# Antibody Fv mutations at the interface with an Imm33 domain protein

The target was an Immunity protein Imm33 domain-containing protein from Pseudomonadota.

Target sequence: MPEKHYRIAAEDMVTLVSGWGAATATDRVTVEGRMIGYAYRERPMNGADSGWRFFAGDEDDAYMADASRHDFYAVNTIANYDPAILSILDSAIGSAFERDQTGPWREVSEPQN

Starting heavy (HC) and light (LC) chains, each numbered sequentially: VH: QVQLKQSGPGLVAPSQSLSITCTVSGFSLANYSTSWVRQPPGKGLEWLGVISRFGLKAYNSALKSRLTISKDNSKSQVFLKMNSLQSEDTARYYCASWPYYSWDTDYWGQGTSVTVSA VL: DVLMTQSPLSLPVSLGDQASISCRSSQSLVNSDGDNFLEWYLQKPGQSPKLLIYKGSERASGVPNRFSGSGSGTDFTLKISRVEAEDLGVYYCFQSVSSNSTFGGGTKLEIK

The predicted pose of the binder on its target:
């Protein structure tokens, strides 16, 4: 079983947003503490899933295929890691965004399959 | 063409384990989620669990302790393992997949019959 | 757990009849976006299930417009305006509002 050392302890979380359910993020965000540079919203697995998927932006195909590098988190948890997501959360399913380190979000074309 | 083809044992002894493979073609498991559903003879459908395109899982809460769903994207295969089978686990077992980008389409395997018998 | 109750259990019809099938859930199937996480499936004899309706009311790809879904929250209805022979089989509602998804018990549509 993988053991992860999360950058933010659960007791240090604050409420930044509510009512969004869960999203996925990679370990680059929650373990390595890197900013979110790429995000998109896809079909949810179920009603508890917001459909949001958050990435640092440099995850290659092998990293993406490794299930141990992904997890579900409350959307509020991911917002604690990177509050920049708050400005894009209510975007429609099919929306995708990227940003440089300190820059604003830029809406991009959704990835092709 | 999208296809899901299932293979597995037809007969399993009580208390043994079941392993079923769902082999997919016409799409990448990196872009599709897959669920498992069973149907006892003459009875209705029972959802067993799901594995997301990223490998994240959820299970039927009543069966969770006996179920494992896994996949290997490079082999285009999704796996169901169920431990400690009893006669009530006799059923047709289905896999079904859907894309991350569409609500209006899903694809089902043909199902495979499993009988739990001494 | 979300309990899904279908009625009737068996629905005998003549070809060309309108058919109506009910599904009731023990909890609301609406998520925070306002979407109903309710699907309808048809399983024809000897076949795998096939998606008919998603989000309570949206027809899946290739499903004829004689099928319609309605309802929200806890009460849902599937209607077939003119039953054809290819519509015979067992209809299931299915909820995925939570991480523990469940099917209804099924409604068999058959010729009287």
């Amino acid at each position: 079983m993988p053991e992860k050392h999360y950058r933010i302890a659960a007791e240090d979380m604050v409420t930044l947003v509510s009512g969004w359910g869960a999203a996925t993020a990679t370990d680059r965000v929650t373990v390595e503490g890197r900013m979110i540079g790429y995000a998109y919203r896809e079909r949810p697995m179920n009603g508890a899933d917001s459909g949001w998927r958050f990435f640092a932006g440099d995850e290659d195909d092998a990293y993406m295929a490794d299930a141990s590098r992904h997890d579900f988190y409350a959307v509020n948890t991911i917002a604690n890691y990177d509050p920049a997501i708050l400005s894009i959360l209510d975007s429609a399913i099919g929306s995708a965004f990227e940003r440089d380190q300190t820059g604003p979000w830029r809406e991009v074309s959704e990835p092709q399959n | 063409q999208v296809q899901l083809k299932q293979s597995g044992p037809g007969l399993v002894a009580p208390s043994q384990s079941l392993s079923i493979t769902c082999t997919v073609s016409g799409f990448s498991l990196a872009n599709y989620s897959t669920s498992w559903v069973r149907q006892p003879p003459g009875k209705g459908l029972e959802w067993l669990g799901v594995i997301s395109r990223f490998g994240l899982k959820a299970y039927n809460s009543a069966l969770k302790s006996r179920l494992t769903i896994s996949k290997d994207n490079s082999k285009s295969q999704v796996f169901l393992k169920m431990n400690s089978l009893q006669s009530e686990d006799t059923a047709r077992y289905y896999c079904a997949s859907w894309p991350y980008y569409s609500w209006d389409t899903d694809y089902w395997g043909q199902g495979t019959s499993v009988t739990v018998s001494a | 757990d979300v309990l899904m109750t279908q009625s009737p259990l068996s629905l005998p019809v003549s070809l060309g009849d309108q058919a109506s099938i009910s599904c009731r859930s023990s909890q609301s199937l609406v998520n925070s976006d306002g979407d109903n996480f309710l699907e309808w499936y048809l399983q024809k004899p000897g076949q795998s299930p096939k998606l008919l309706i998603y989000k309570g009311s949206e027809r899946a790809s290739g499903v004829p417009n004689r099928f319609s879904g309605s309802g929200s929250g806890t009460d849902f209805t599937l209607k077939i305006s003119r039953v054809e022979a290819e519509d015979l089989g067992v209809y299931y509602c299915f909820q995925s509002v939570s991480s523990n998804s469940t099917f209804g018990g099924g409604t068999k549509l058959e010729i009287k």

All structures were modeled, and every binding outcome is a prediction drawn from those models rather than a measurement.

## Heavy-chain loops and LC CDR3

The first mutant was HC N31S+F54G+Y100R. HC N31 had grazed target N113, HC F54 had packed on target R53, M64 and H70, and HC Y100 had met target E42, R43 and P111. Predicted affinity was essentially unchanged. HC G54 lost the packing, while HC R100 formed a salt bridge with target E42, so loss and gain may have canceled.

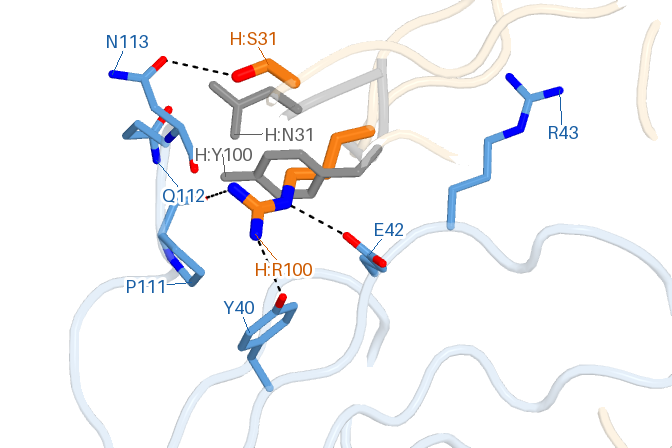
HC Y100R and N31S near target Y40, E42, R43 and P111–N113, with old side chains gray, new ones orange and target residues blue. Here and below, any dashes link polar atoms that lie close in one sampled model; the discussion ignores those that don't recur across predictions.

LC S96N+V97I altered residues whose backbones hydrogen-bonded to target G47 and, for LC V97, A48. This mutant was predicted to bind more tightly and became the best design so far. Those bonds persisted, and LC N96 also packed on target N46 and hydrogen-bonded to the M45 backbone. The longer amide side chain probably helped, although neither mutation was tested alone.

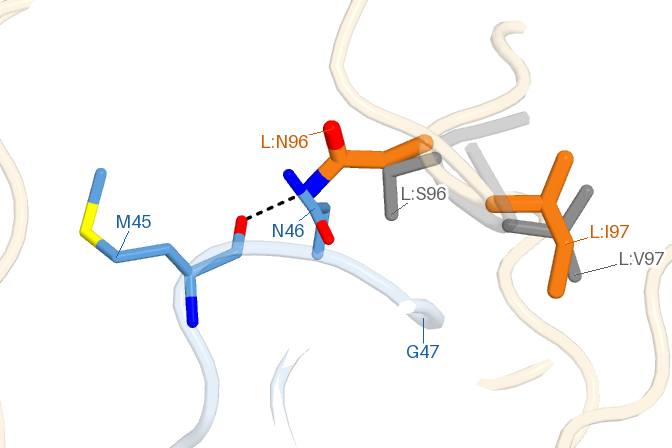
LC S96N and V97I near target M45, N46 and G47.

HC F54N+S102G with LC I97E replaced the ring lying on target R53, M64 and H70, a serine with a backbone bond to target R43, and an isoleucine bonded to target G47 and A48. Predicted affinity was lower. HC N54 hydrogen-bonded to target Y40, which apparently did not make up for losing the ring's packing and the bonds to R43 and A48.

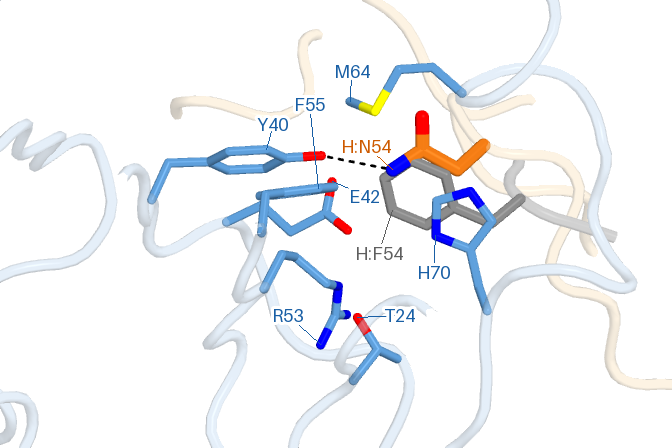
HC F54N among target T24, Y40, E42, R53, F55, M64 and H70.

Next came HC R53Y with LC E39F+N96H. HC R53 had hydrogen-bonded to target Y40 and paired with E42, LC E39 had brushed target R43, and LC N96 had held target M45–G47. The mutant was predicted to bind much more weakly. No reliable bound arrangement emerged, leaving no contacts from which to assign a cause.

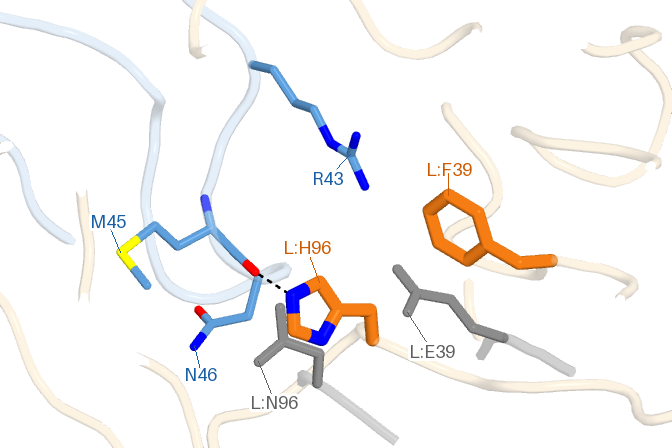
LC N96H and E39F with target R43, M45 and N46.

HC F54L with LC S32D+S98A changed the same phenylalanine and serines bonded to target G19 and N46, respectively. Predicted affinity fell. Both hydrogen bonds disappeared, and HC L54 packed only on target R53. Leucine seemed to cover this patch less fully than an aromatic ring, though the light-chain losses may also have mattered.

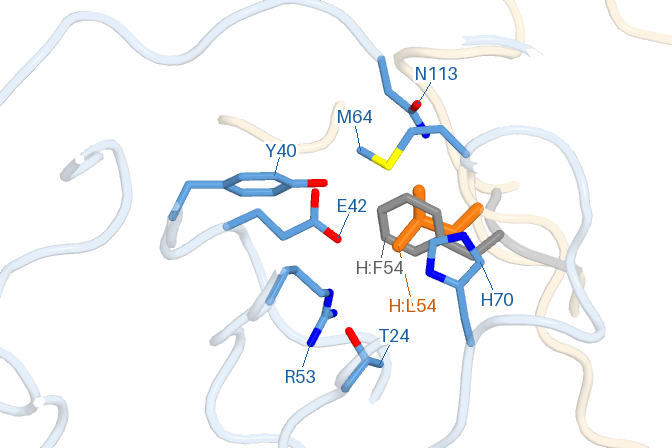
HC F54L among target T24, Y40, E42, R53, M64, H70 and N113.

## Around target R43 and M45

In HC S33E+F54R with LC I97F, the original serine had packed on target M45, the phenylalanine on target R53, M64 and H70, and the isoleucine had bonded to target G47 and A48. Predicted affinity stayed about level. HC E33 formed a salt bridge with target R43 and HC R54 bonded to target Y40, perhaps offsetting the lost ring packing and A48 bond.

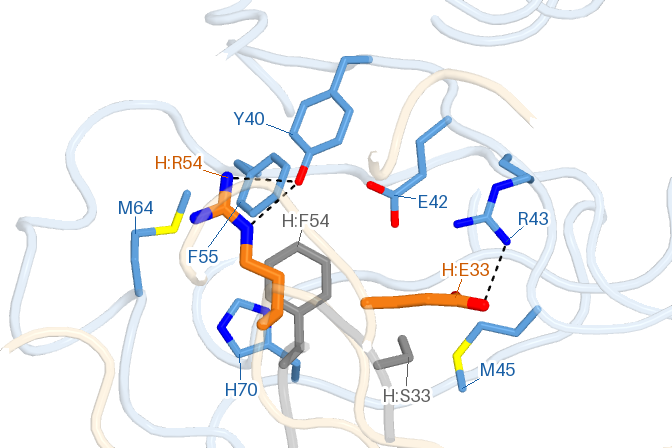
HC S33E and F54R near target Y40, E42, R43, M45, F55, M64 and H70.

HC S33D+A58V with LC S99T again replaced the serine on target M45. HC A58 had made no lasting contact, and LC S99 had only skimmed target N46. Predicted affinity was higher, making this the best design so far. HC D33 paired with target R43, and HC P99 gained a backbone bond to that arginine. Since HC V58 and LC T99 made only faint contacts, the charge pair was the likeliest contributor.

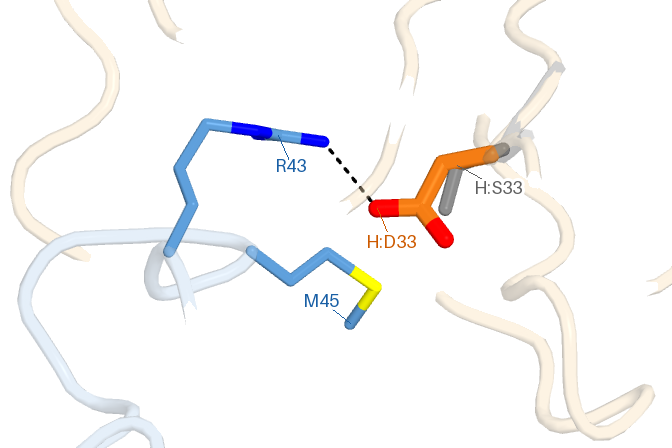
HC S33D beside target R43 and M45.

## HC CDR2 and neighboring loops

HC D33P+L56I changed that aspartate and a leucine resting on target T24, H70, D71 and F72. The mutant was predicted to bind more weakly. HC I56 kept the leucine's partners, whereas HC P33 packed on target M45 and could not neutralize R43. The missing salt bridge was the more plausible cause.

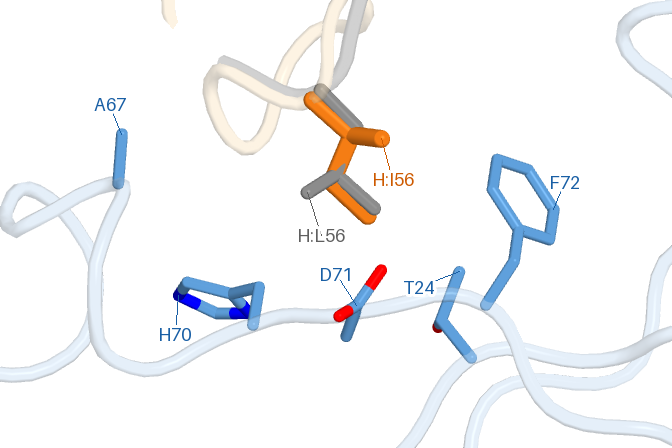
HC L56I among target T24, A67, H70, D71 and F72.

HC R53Y+L56T replaced the arginine bonded to target Y40 and E42, along with the same leucine. Predicted affinity was far lower. HC Y53 hydrogen-bonded to both residues but offered no positive charge, and the smaller HC T56 retained only target F72. Lost charge pairing and reduced packing probably acted together.

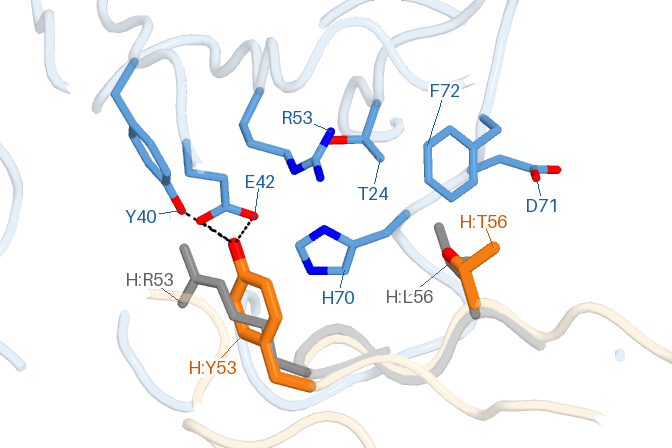
HC R53Y and L56T near target T24, Y40, E42, R53 and H70–F72.

HC D33E+Y101D+S102P altered the acid paired with target R43, a tyrosine grazing target N113, and the serine bonded to R43. Predicted affinity hardly moved. HC E33 preserved the salt bridge, and HC D101 gained a backbone bond to target N113 but lay near the like-charged E110. HC Y100 and P102 no longer bonded to target R43, and the contacts did not explain why this was tolerated.

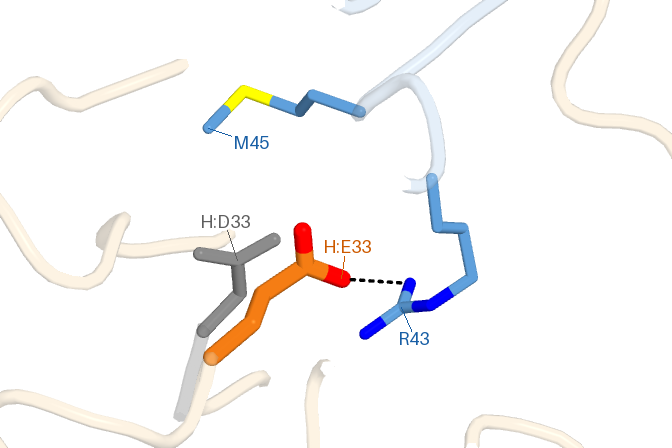
HC D33E beside target R43 and M45.

HC D33E+R53V combined the same acid exchange with replacement of the arginine facing target Y40 and E42. This mutant was predicted to bind more weakly. HC E33 again paired with target R43, but HC V53 made no persistent contact, which pointed to the loss of the arginine.

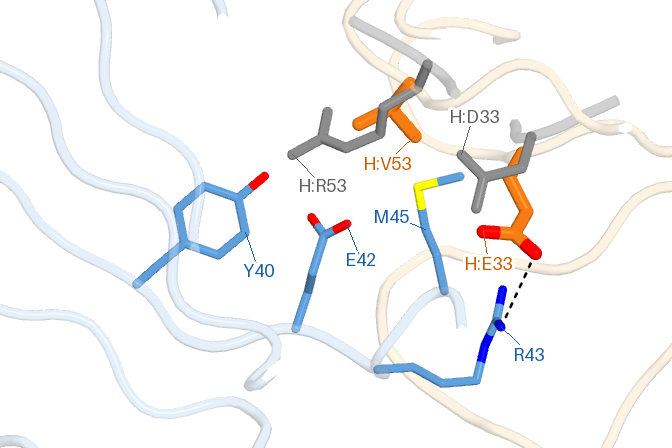
HC D33E and R53V near target Y40, E42, R43 and M45.

HC G55V with LC N96L changed a glycine lightly touching target A67 and the asparagine holding target M45–G47. Lower affinity was predicted. HC V55 packed on target A65, A67 and H70, but LC L96 lost the asparagine's hydrogen bonds, and HC R53 lost its salt bridge to target E42. Added nonpolar contact apparently could not replace these polar interactions.

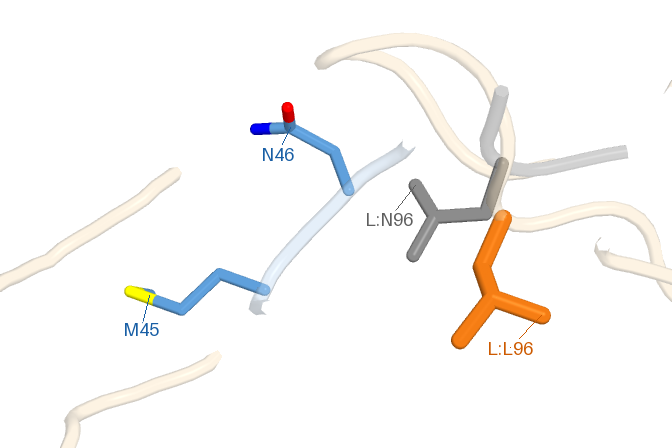
LC N96L beside target M45 and N46.

## LC CDR1 and the heavy-chain loops

HC R53Y was then combined with LC S32G+F37Y. The arginine had engaged target Y40 and E42, LC S32 had brushed target G19, and LC F37 had packed on target P44, N46 and G47. The mutant was predicted to bind far more weakly. HC Y53 again made only neutral contacts, LC Y37 lost target P44, and LC D33 lost its salt bridge to target R41. Every mutant carrying HC R53Y showed a large predicted drop, implicating that mutation without isolating it.

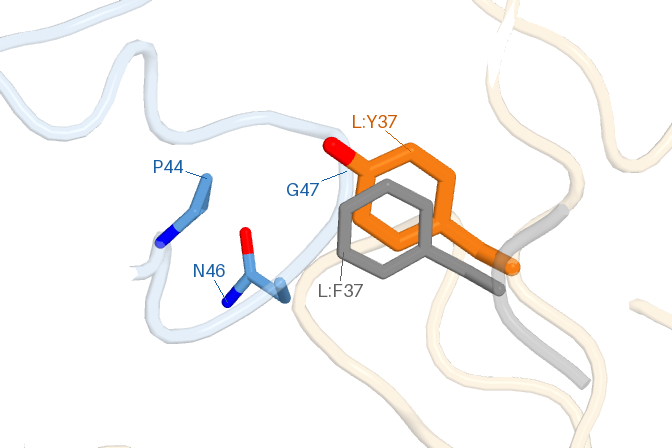
LC F37Y beside target P44, N46 and G47.

HC W98R+Y100T replaced a tryptophan that by now only grazed target R43 and a tyrosine contacting target E42, R43 and P111. It was predicted to bind more tightly and became the best design so far. HC T100 kept the backbone bond to target R43 and added a hydrogen bond to E42. HC R98 packed on target R43 and made a backbone bond to it. These gains presumably outweighed repulsion between the arginines.

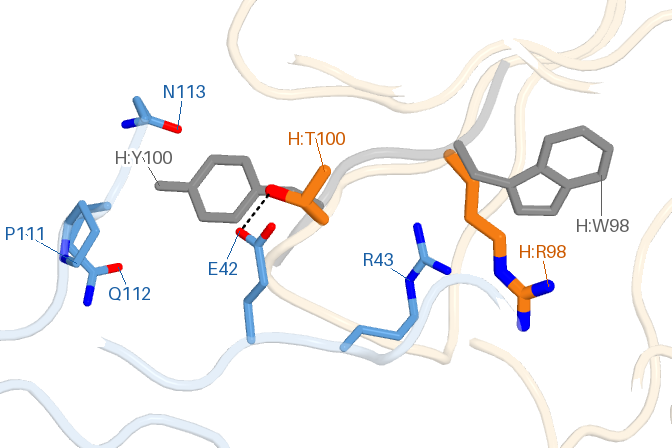
HC W98R and Y100T near target E42, R43 and P111–N113.

LC N31G+S32D changed an asparagine skimming target G47 and a serine bonded to the target G19 backbone. Predicted affinity was about the same. LC G31 lost contact and LC D32 only brushed target G19–G21, suggesting that this edge contributed little.

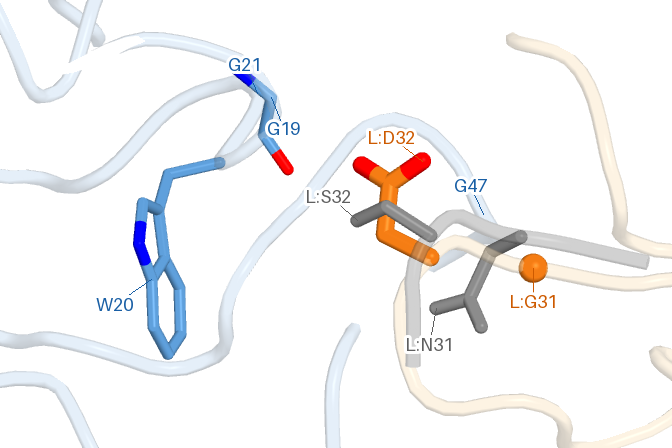
LC N31G and S32D near target G19, W20, G21 and G47.

## The complex and the target's preferences

The best design overall carried HC S33D+A58V+W98R+Y100T and LC S96N+V97I+S99T. Its interface was modeled with confidence, and its predicted affinity was far higher than that of the starting design.

Final sequences: VH: QVQLKQSGPGLVAPSQSLSITCTVSGFSLANYDTSWVRQPPGKGLEWLGVISRFGLKVYNSALKSRLTISKDNSKSQVFLKMNSLQSEDTARYYCASRPTYSWDTDYWGQGTSVTVSA VL: DVLMTQSPLSLPVSLGDQASISCRSSQSLVNSDGDNFLEWYLQKPGQSPKLLIYKGSERASGVPNRFSGSGSGTDFTLKISRVEAEDLGVYYCFQNISTNSTFGGGTKLEIK

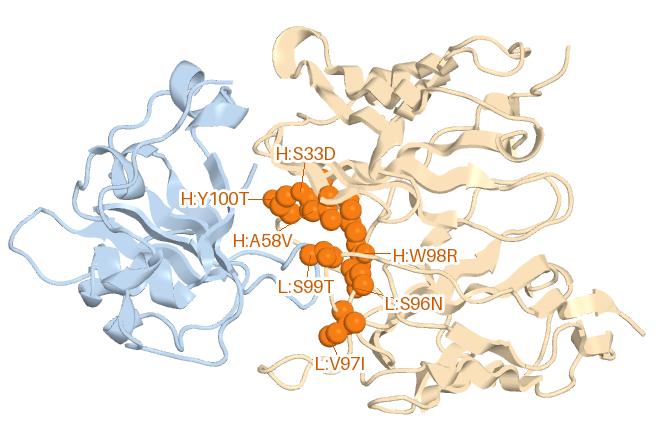
The final complex, with the target pale blue, the binder pale orange and side chains differing from the start as orange spheres.

The predictions favored complementary charges along target R41–R43: arginine at HC 53 for E42 and Y40, and an acid at HC 33 for R43, with aspartate retained and glutamate apparently tolerated. LC D33, never mutated, paired with target R41. HC R98 and T100 were favored as a pair, in a loop that gripped target R43 through backbone bonds.

Along target P44–A48, the models favored a hydrogen-bonding asparagine at LC 96, accompanied by LC I97, with LC F37 and HC W103 supplying aromatic packing. HC F54 and L56 provided large nonpolar side chains for the surface spanning target M64 and H70–F72. No mutant replacing either improved predicted affinity, although some replacements of HC F54 broke even alongside new salt bridges.

Because mutations came in groups, individual effects remain inferences. The predictions argued most strongly against removing the positive charge at HC 53, especially with tyrosine. They also disfavored mutants with proline at HC 33, leucine or histidine at LC 96, or threonine at HC 56.